Client: The target is a gluconate 2-dehydrogenase subunit 3 family protein from Gemmatimonadota.

Target sequence: MERRELIQWLVATAGLRALDGLAPADLFALGRDIHRDTTSHAAGRTLTAHAEQTVAIAAERIIPATETPGATDAGVSAFIEKMLTDWHTPAERERFLAGLQDLDARCRARASRDFVACSEADQVAVLTALDDAHEEWFDRLKYLTVYGYCTSEVGQRALGLFPLPWRYDGCAPVDAAH

Starting minibinder: SREETIAQLEQIEKAVKEINKNMFGDVRSQPFAFIRIVLEEISKQYPEDKEIQSMIQEILDLM

Predicted structure:
């Protein structure tokens, strides 16, 4: 049984917090592998088109483009879709999806529009309220956004996280080394 | 190497300052938890290097 499949099974049964037990090298390698997988499976399996657009915009508000790239340029929205599909329990997934519905309900109450259709100022205001309330699903969105950013090539270069300290040897093992 | 590690820490500090500049004016005042993980690993690799430890602490204080 491959290590990734074992970890995926553990996450699927015990929840995403199972990743807290990984050594740093394994945690970062998993994130990089997930990014690699998104290039061949762009279409999501968990999010509707509307929900996918909501997540992409929300992630960009969390890590906006500045002098450094934002969440969009780092491929974070596709990363989050993959994480929700393959690396969450059904209960965790349902709570996240319900959170996206609550986000739209809050936006409709504030501005008579779903989140995607709100102004940037209204989007930021509603997300700030969720952050101030420590809503669990929003804490999850922040975690996934940061994990996806910090494990992307774009994010690592922007943050000075390349090379990673536990992988600095200049040689990636395949069949020849390890 | 120590020299490459110091250069990397300088780059991380610059990135954290840039992110903080924008995140204080943004809805998401979030430290990058994964930056902390990398800093902790560097700290373990140079446990008695006072310059490296001081640089790490300065970055952590920004976060």
């Amino acid at each position: 049984m491959e290590r990734r499949e074992l970890i995926q099974w553990l996450v699927a049964t015990a929840g995403l917090r199972a990743l807290d037990g990984l050594a740093p090298a394994d945690l970062f390698a998993l994130g990089r592998d997930i990014h690699r997988d998104t290039t061949s499976h762009a279409a999501g399996r968990t999010l509707t088109a509307h929900a996918e657009q909501t997540v992409a915009i929300a992630a960009e508000r969390i890590i906006p483009a500045t002098e450094t790239p934002g969440a969009t340029d780092a491929g974070v929205s596709a990363f989050i879709e993959k994480m929700l599909t393959d690396w969450h329990t059904p209960a965790e997934r349902e709570r996240f999806l319900a959170g996206l519905q609550d986000l739209d309900a809050r936006c409709r109450a504030r501005a008579s529009r779903d989140f995607v259709a709100c102004s940037e100022a209204d989007q930021v205001a509603v997300l700030t309220a969720l952050d101030d309330a420590h809503e669990e699903w929003f804490d999850r969105l922040k975690y996934l956004t940061v994990y996806g950013y910090c494990t992307s090539e774009v994010g690592q270069r922007a943050l000075g996280l390349f090379p990673l300290p536990w992988r600095y040897d200049g040689c990636a093992p395949v069949d020849a080394a390890h | 190497s120590r020299e490459e590690t110091i250069a990397q820490l300088e780059q991380i500090e610059k990135a954290v300052k840039e992110i903080n500049k924008n995140m204080f004016g943004d809805v998401r005042s979030q430290p990058f938890a994964f930056i902390r993980i990398v800093l902790e690993e560097i700290s373990k690799q140079y446990p008695e290097d006072k310059e490296i430890q001081s640089m790490i602490q300065e970055i952590l204080d920004l976060m």

Consultant: Every structure and every effect on binding discussed here is predicted by computation, not measured.

Client: What does I35V do, in the binder's second helix?

Consultant: The variant ranks worse, so the starting sequence remains the working design. I35 only grazes the target's L161, and valine, one carbon smaller, makes no lasting contact. That suggests this position needs the extra reach.

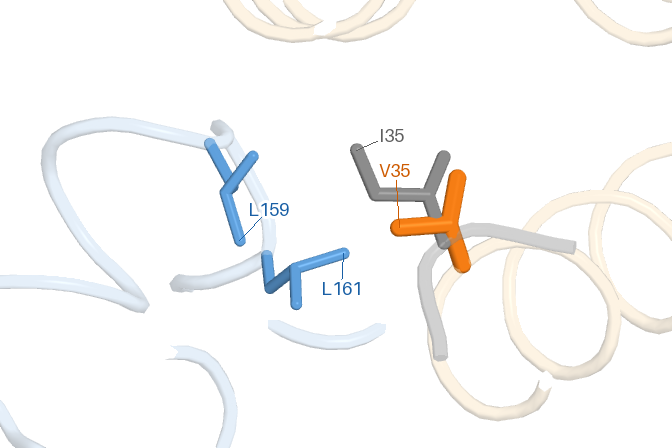
Binder mutation I35V near target L159 and L161, with the old side chain gray, the new one orange and target residues blue. In every panel, a dashed line is a polar contact in that particular model; the discussion ignores those that don't recur across predictions.

Client: What about A15G in the first helix, together with I37M in the second?

Consultant: This variant is predicted to bind far more tightly and becomes the working design. A15 rested against target L159, whereas glycine just brushes A158 and L159. M37 keeps isoleucine's contacts with target P24 and W166 and adds A25 and F28. Binder F24 also gains target D131 and K142. A flexible methionine may fit its largely nonpolar patch better, but neither mutation can take the credit alone.

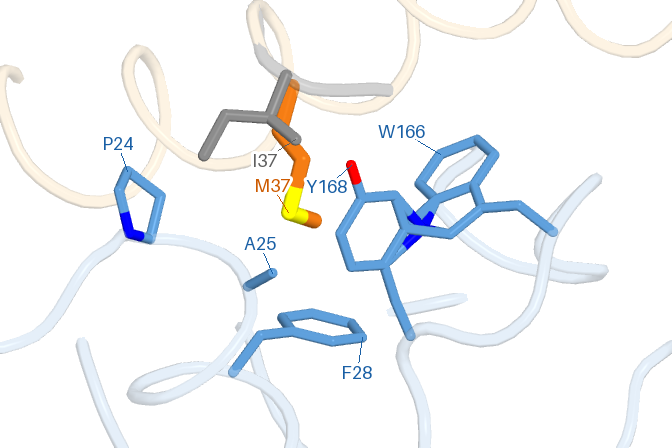
I37M with target P24, A25, F28 and W166, the old binder laid onto the new pose.

Client: And N22L, in the loop between those helices?

Consultant: The modelled interface improves, and N22L is carried forward. Asparagine only skimmed target I62 and T66. Leucine settles against target I63, while binder F24 picks up target T128. Pairing two nonpolar side chains is a plausible source of the gain.

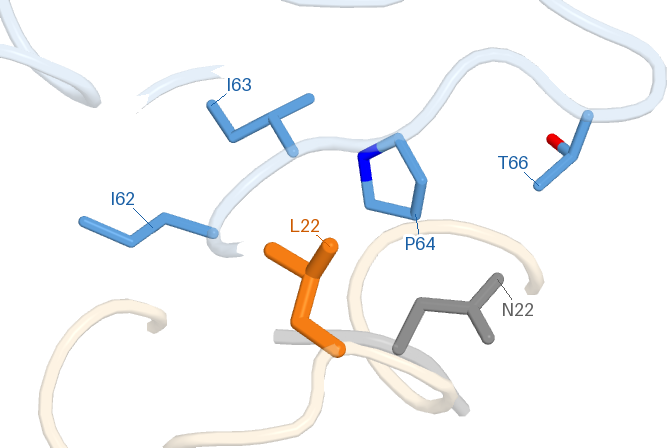
N22L beside target I62, I63, P64 and T66.

Client: How does E18M fare, in the first helix?

Consultant: It ranks far worse and is dropped. The glutamate forms a hydrogen bond with target T66, which methionine trades for contact with target Y149. Losing that polar link may be the cost in this particular design, though it need not be a general requirement.

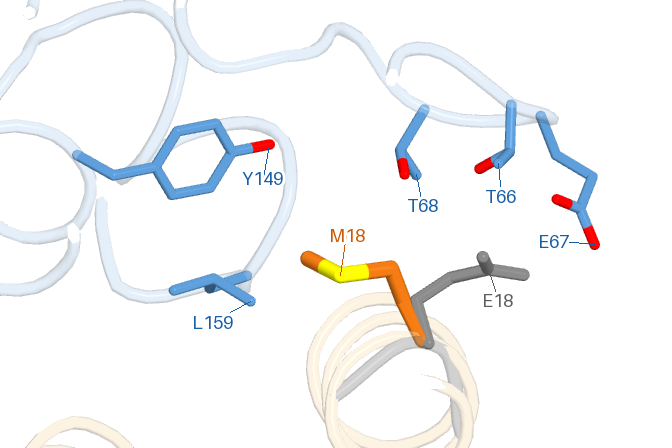
E18M among target T66, E67, T68 and Y149.

Client: Suppose the second helix takes both I35N and V38I?

Consultant: The result is a much poorer predicted binder, so neither is kept. Position 35 stays at the fringe of target L161, with asparagine also grazing L159. I38 retains valine's contact with target L161 and adds W166. A polar amide may be ill suited beside those leucines, or the larger residue at 38 may crowd the fit; the pair does not separate these possibilities.

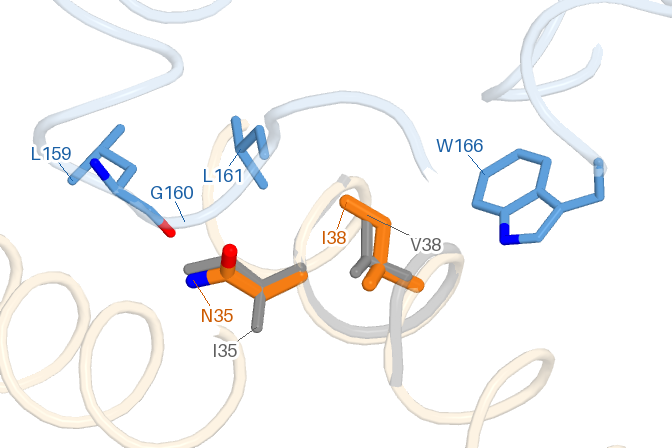
V38I and I35N near target L159, L161 and W166.

Client: What happens with F24L in the loop plus M37V?

Consultant: The modelled interface deteriorates sharply, and the working design stays. Binder F24 lies against target I62, L127, T128, D131, F138 and K142. Leucine instead touches target V146 and forms a hydrogen bond to K142 through its own backbone. At 37, valine keeps target P24 but loses A25 and F28. Binder E18 also loses its bond to target T66. Both smaller side chains give up packing, so the blame cannot be assigned to one.

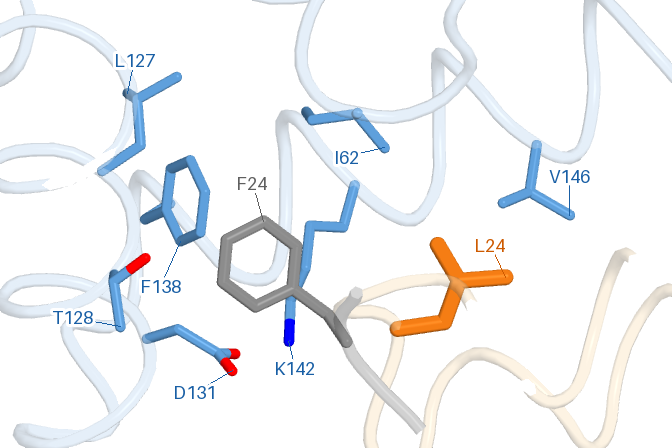
F24L with target I62, L127, F138, K142 and V146.

Client: And P31L, within the second helix?

Consultant: It ranks better and joins the working design. Proline contacted target V146 and C150, while leucine contacts V146 and I63. Nearby, binder D26, V27 and Q30 gain target K142, I62 and Y143, respectively, although binder L22 lets go of target I63. Leucine may suit this nonpolar surface, and replacing proline restores a backbone hydrogen-bond donor, which could help the helix settle.

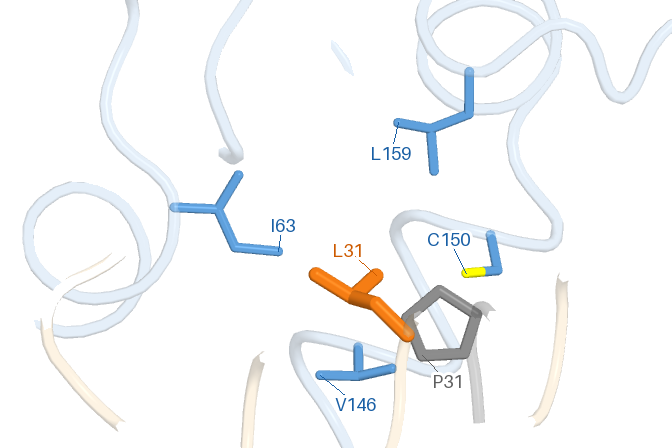
P31L facing target I63, V146, C150 and L159.

Client: What does F24S do by itself?

Consultant: Predicted binding is about the same, and F24 stays. Serine has no persistent target contact, so all of the ring's packing disappears. Elsewhere in the loop, binder L22 gains target T66 and binder M23 gains target I63. These shifts might compensate, but the contacts do not really explain so little change. Despite its many neighbours, the ring appears dispensable here.

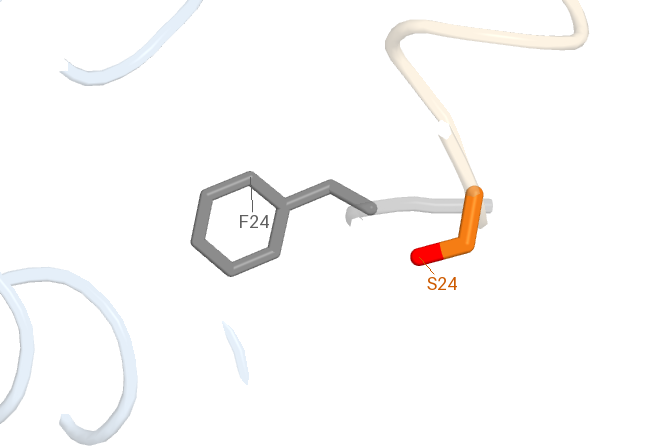
F24S with the old binder laid onto the new pose and no target residue close enough to draw.

Client: How about M37L?

Consultant: The ranking hardly moves, so methionine is retained. Leucine keeps target P24 and F28 while losing L27. Another sizeable nonpolar side chain seems able to cover enough of this patch.

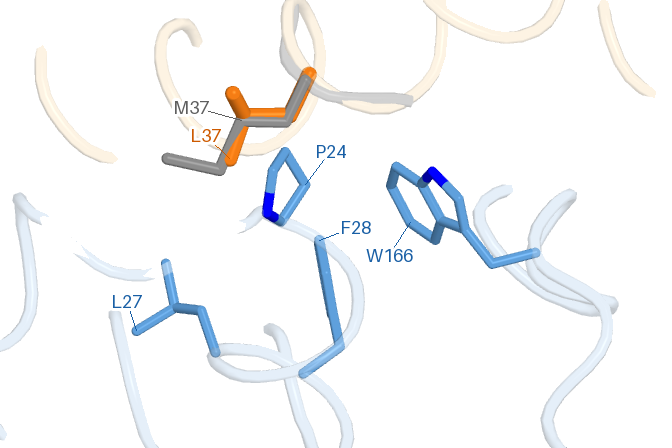
M37L beside target P24, L27, F28 and W166.

Client: And Q30N, in the second helix?

Consultant: It is an equally good predicted binder, more or less, and is not adopted. Glutamine reaches target Y143 and V146, and the shorter amide reaches only V146. The tyrosine contact therefore seems to contribute little.

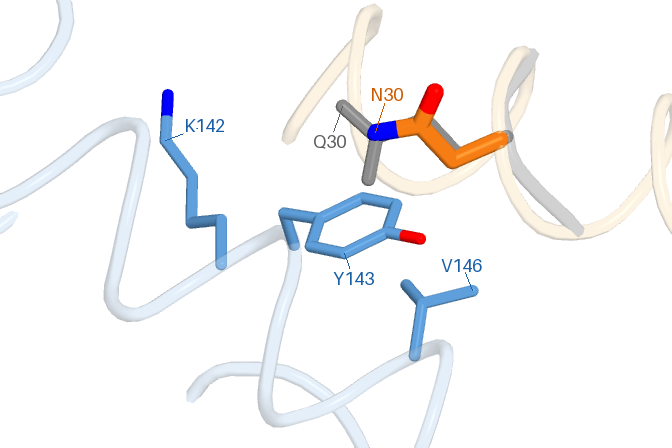
Q30N near target K142, Y143 and V146.

Client: What if E18M is combined with E41A, in the second helix?

Consultant: The variant ranks about level with the working design, which keeps both glutamates. M18 loses the hydrogen bond to target T66 and makes only glancing contacts. A41 still lies against target P165 and W166, without glutamate's hydrogen bond to W166. E18M alone was very costly earlier, but both P31L and E41A are now present, so what accounts for the difference is unclear.

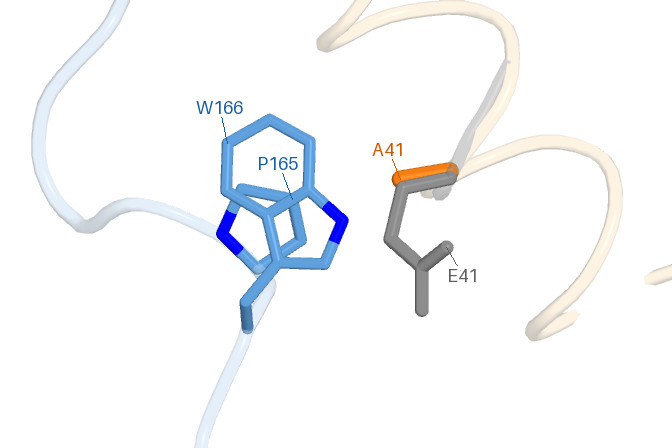
E41A with target P165 and W166.

Client: What comes of D26S, early in the second helix?

Consultant: The modelled interface is neither better nor worse overall, and D26 remains. Aspartate forms a salt bridge with target K142 but sits near the target's negatively charged D131 and D139. Serine makes a hydrogen bond to K142 instead. Removing an attraction and a repulsion together may roughly cancel out.

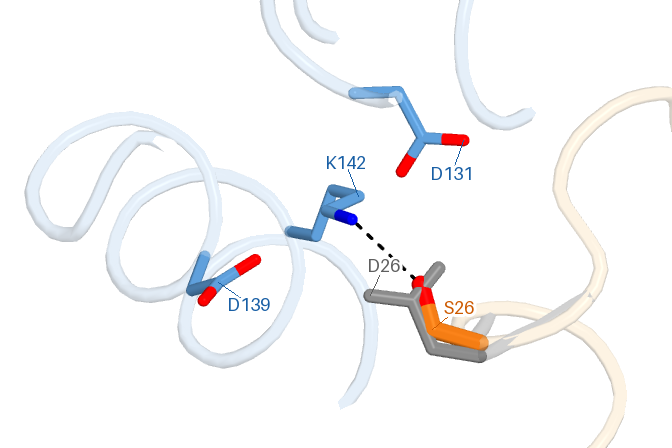
D26S among target D131, D139 and K142.

Client: And S1L, at the binder's amino terminus?

Consultant: Predicted binding is essentially unchanged, and the mutation is left out. Neither serine nor leucine holds a contact with the target, so the added nonpolar surface presumably has nothing to engage.

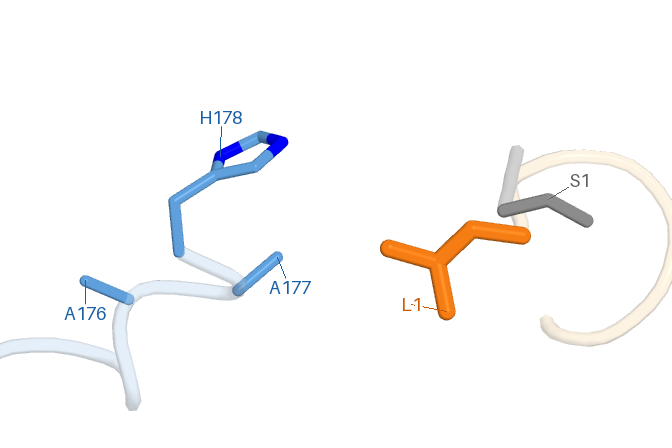
S1L with target A176, A177 and H178.

Client: What about M37I, which restores the starting residue?

Consultant: It ranks about the same, and M37 stays. Isoleucine keeps target P24 and exchanges L27 and F28 for W166. Methionine thus has no clear advantage in this design, a reason for caution in crediting it with the earlier gain from A15G and I37M together.

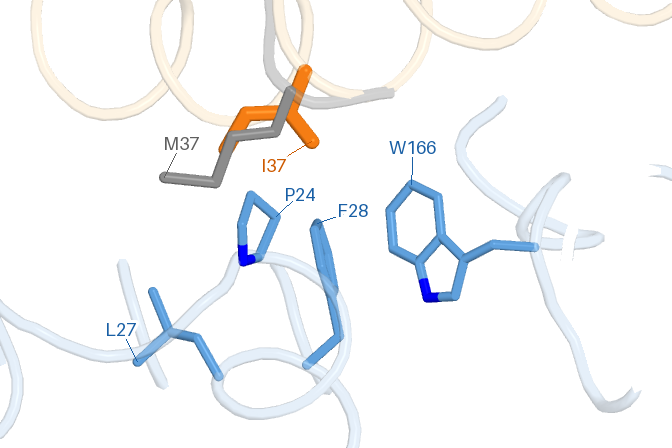
M37I near target P24, L27, F28 and W166.

Client: How does L31M compare?

Consultant: It is predicted to bind about as tightly, so L31 is retained. Methionine preserves the contacts with target I63 and V146 and extends to Y149 and C150. Either nonpolar residue seems adequate, and the longer reach brings no evident benefit.

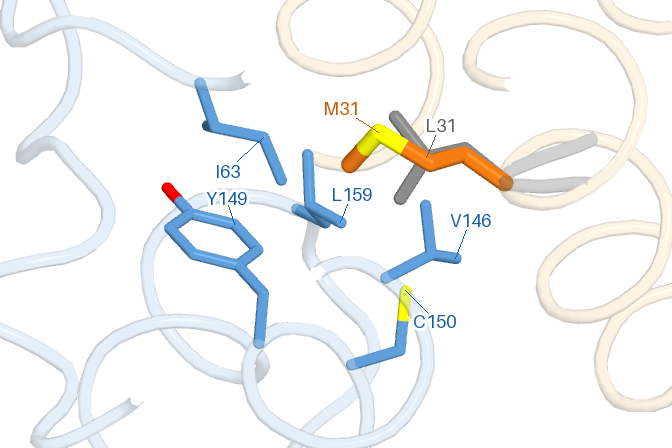
L31M beside target I63, V146, Y149 and C150.

Client: Which design comes out best overall?

Consultant: The one carrying A15G, N22L, P31L and I37M. It ranks far better than the start, and its interface is predicted with confidence.

Final sequence: SREETIAQLEQIEKGVKEINKLMFGDVRSQLFAFIRMVLEEISKQYPEDKEIQSMIQEILDLM

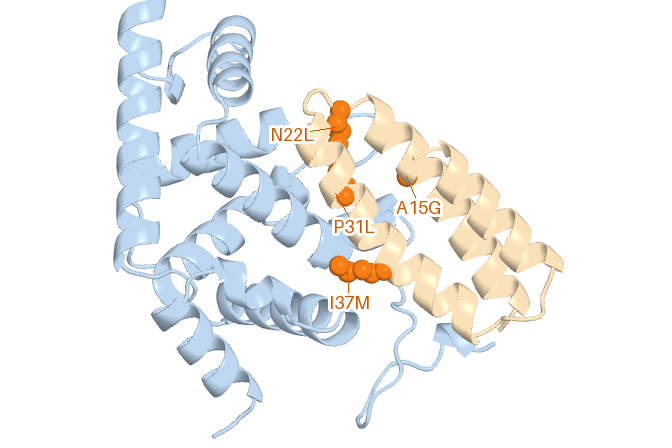
The whole final complex, target pale blue and binder pale orange, with side chains that differ from the start as orange spheres.

Client: What does this target want from a binder?

Consultant: The predictions favor a broad nonpolar face on the binder's second helix. Leucine or methionine at 31 covers target I63 and V146, and methionine, leucine or isoleucine at 37 covers the area around target P24. Isoleucine is preferred at 35, beside target L161. Binder F34 meets target L27, F28, V146, Y147 and C150, and binder V38 meets target F28, L161, P165 and W166, although no variant isolates either residue's contribution.

In the loop, the predictions favor leucine over asparagine at 22, while 24 accepts serine as well as phenylalanine. On the first helix, Q8 and Q11 form hydrogen bonds to the target's backbone, and G15 is supported only as part of a pair. Small polar replacements are tolerated at binder positions 26 and 30.

The changes to avoid are valine at 35, a return to proline at 31, and the pairs I35N with V38I and F24L with M37V. Glutamate is the safer choice at 18, where methionine's predicted effect depends on the rest of the binder.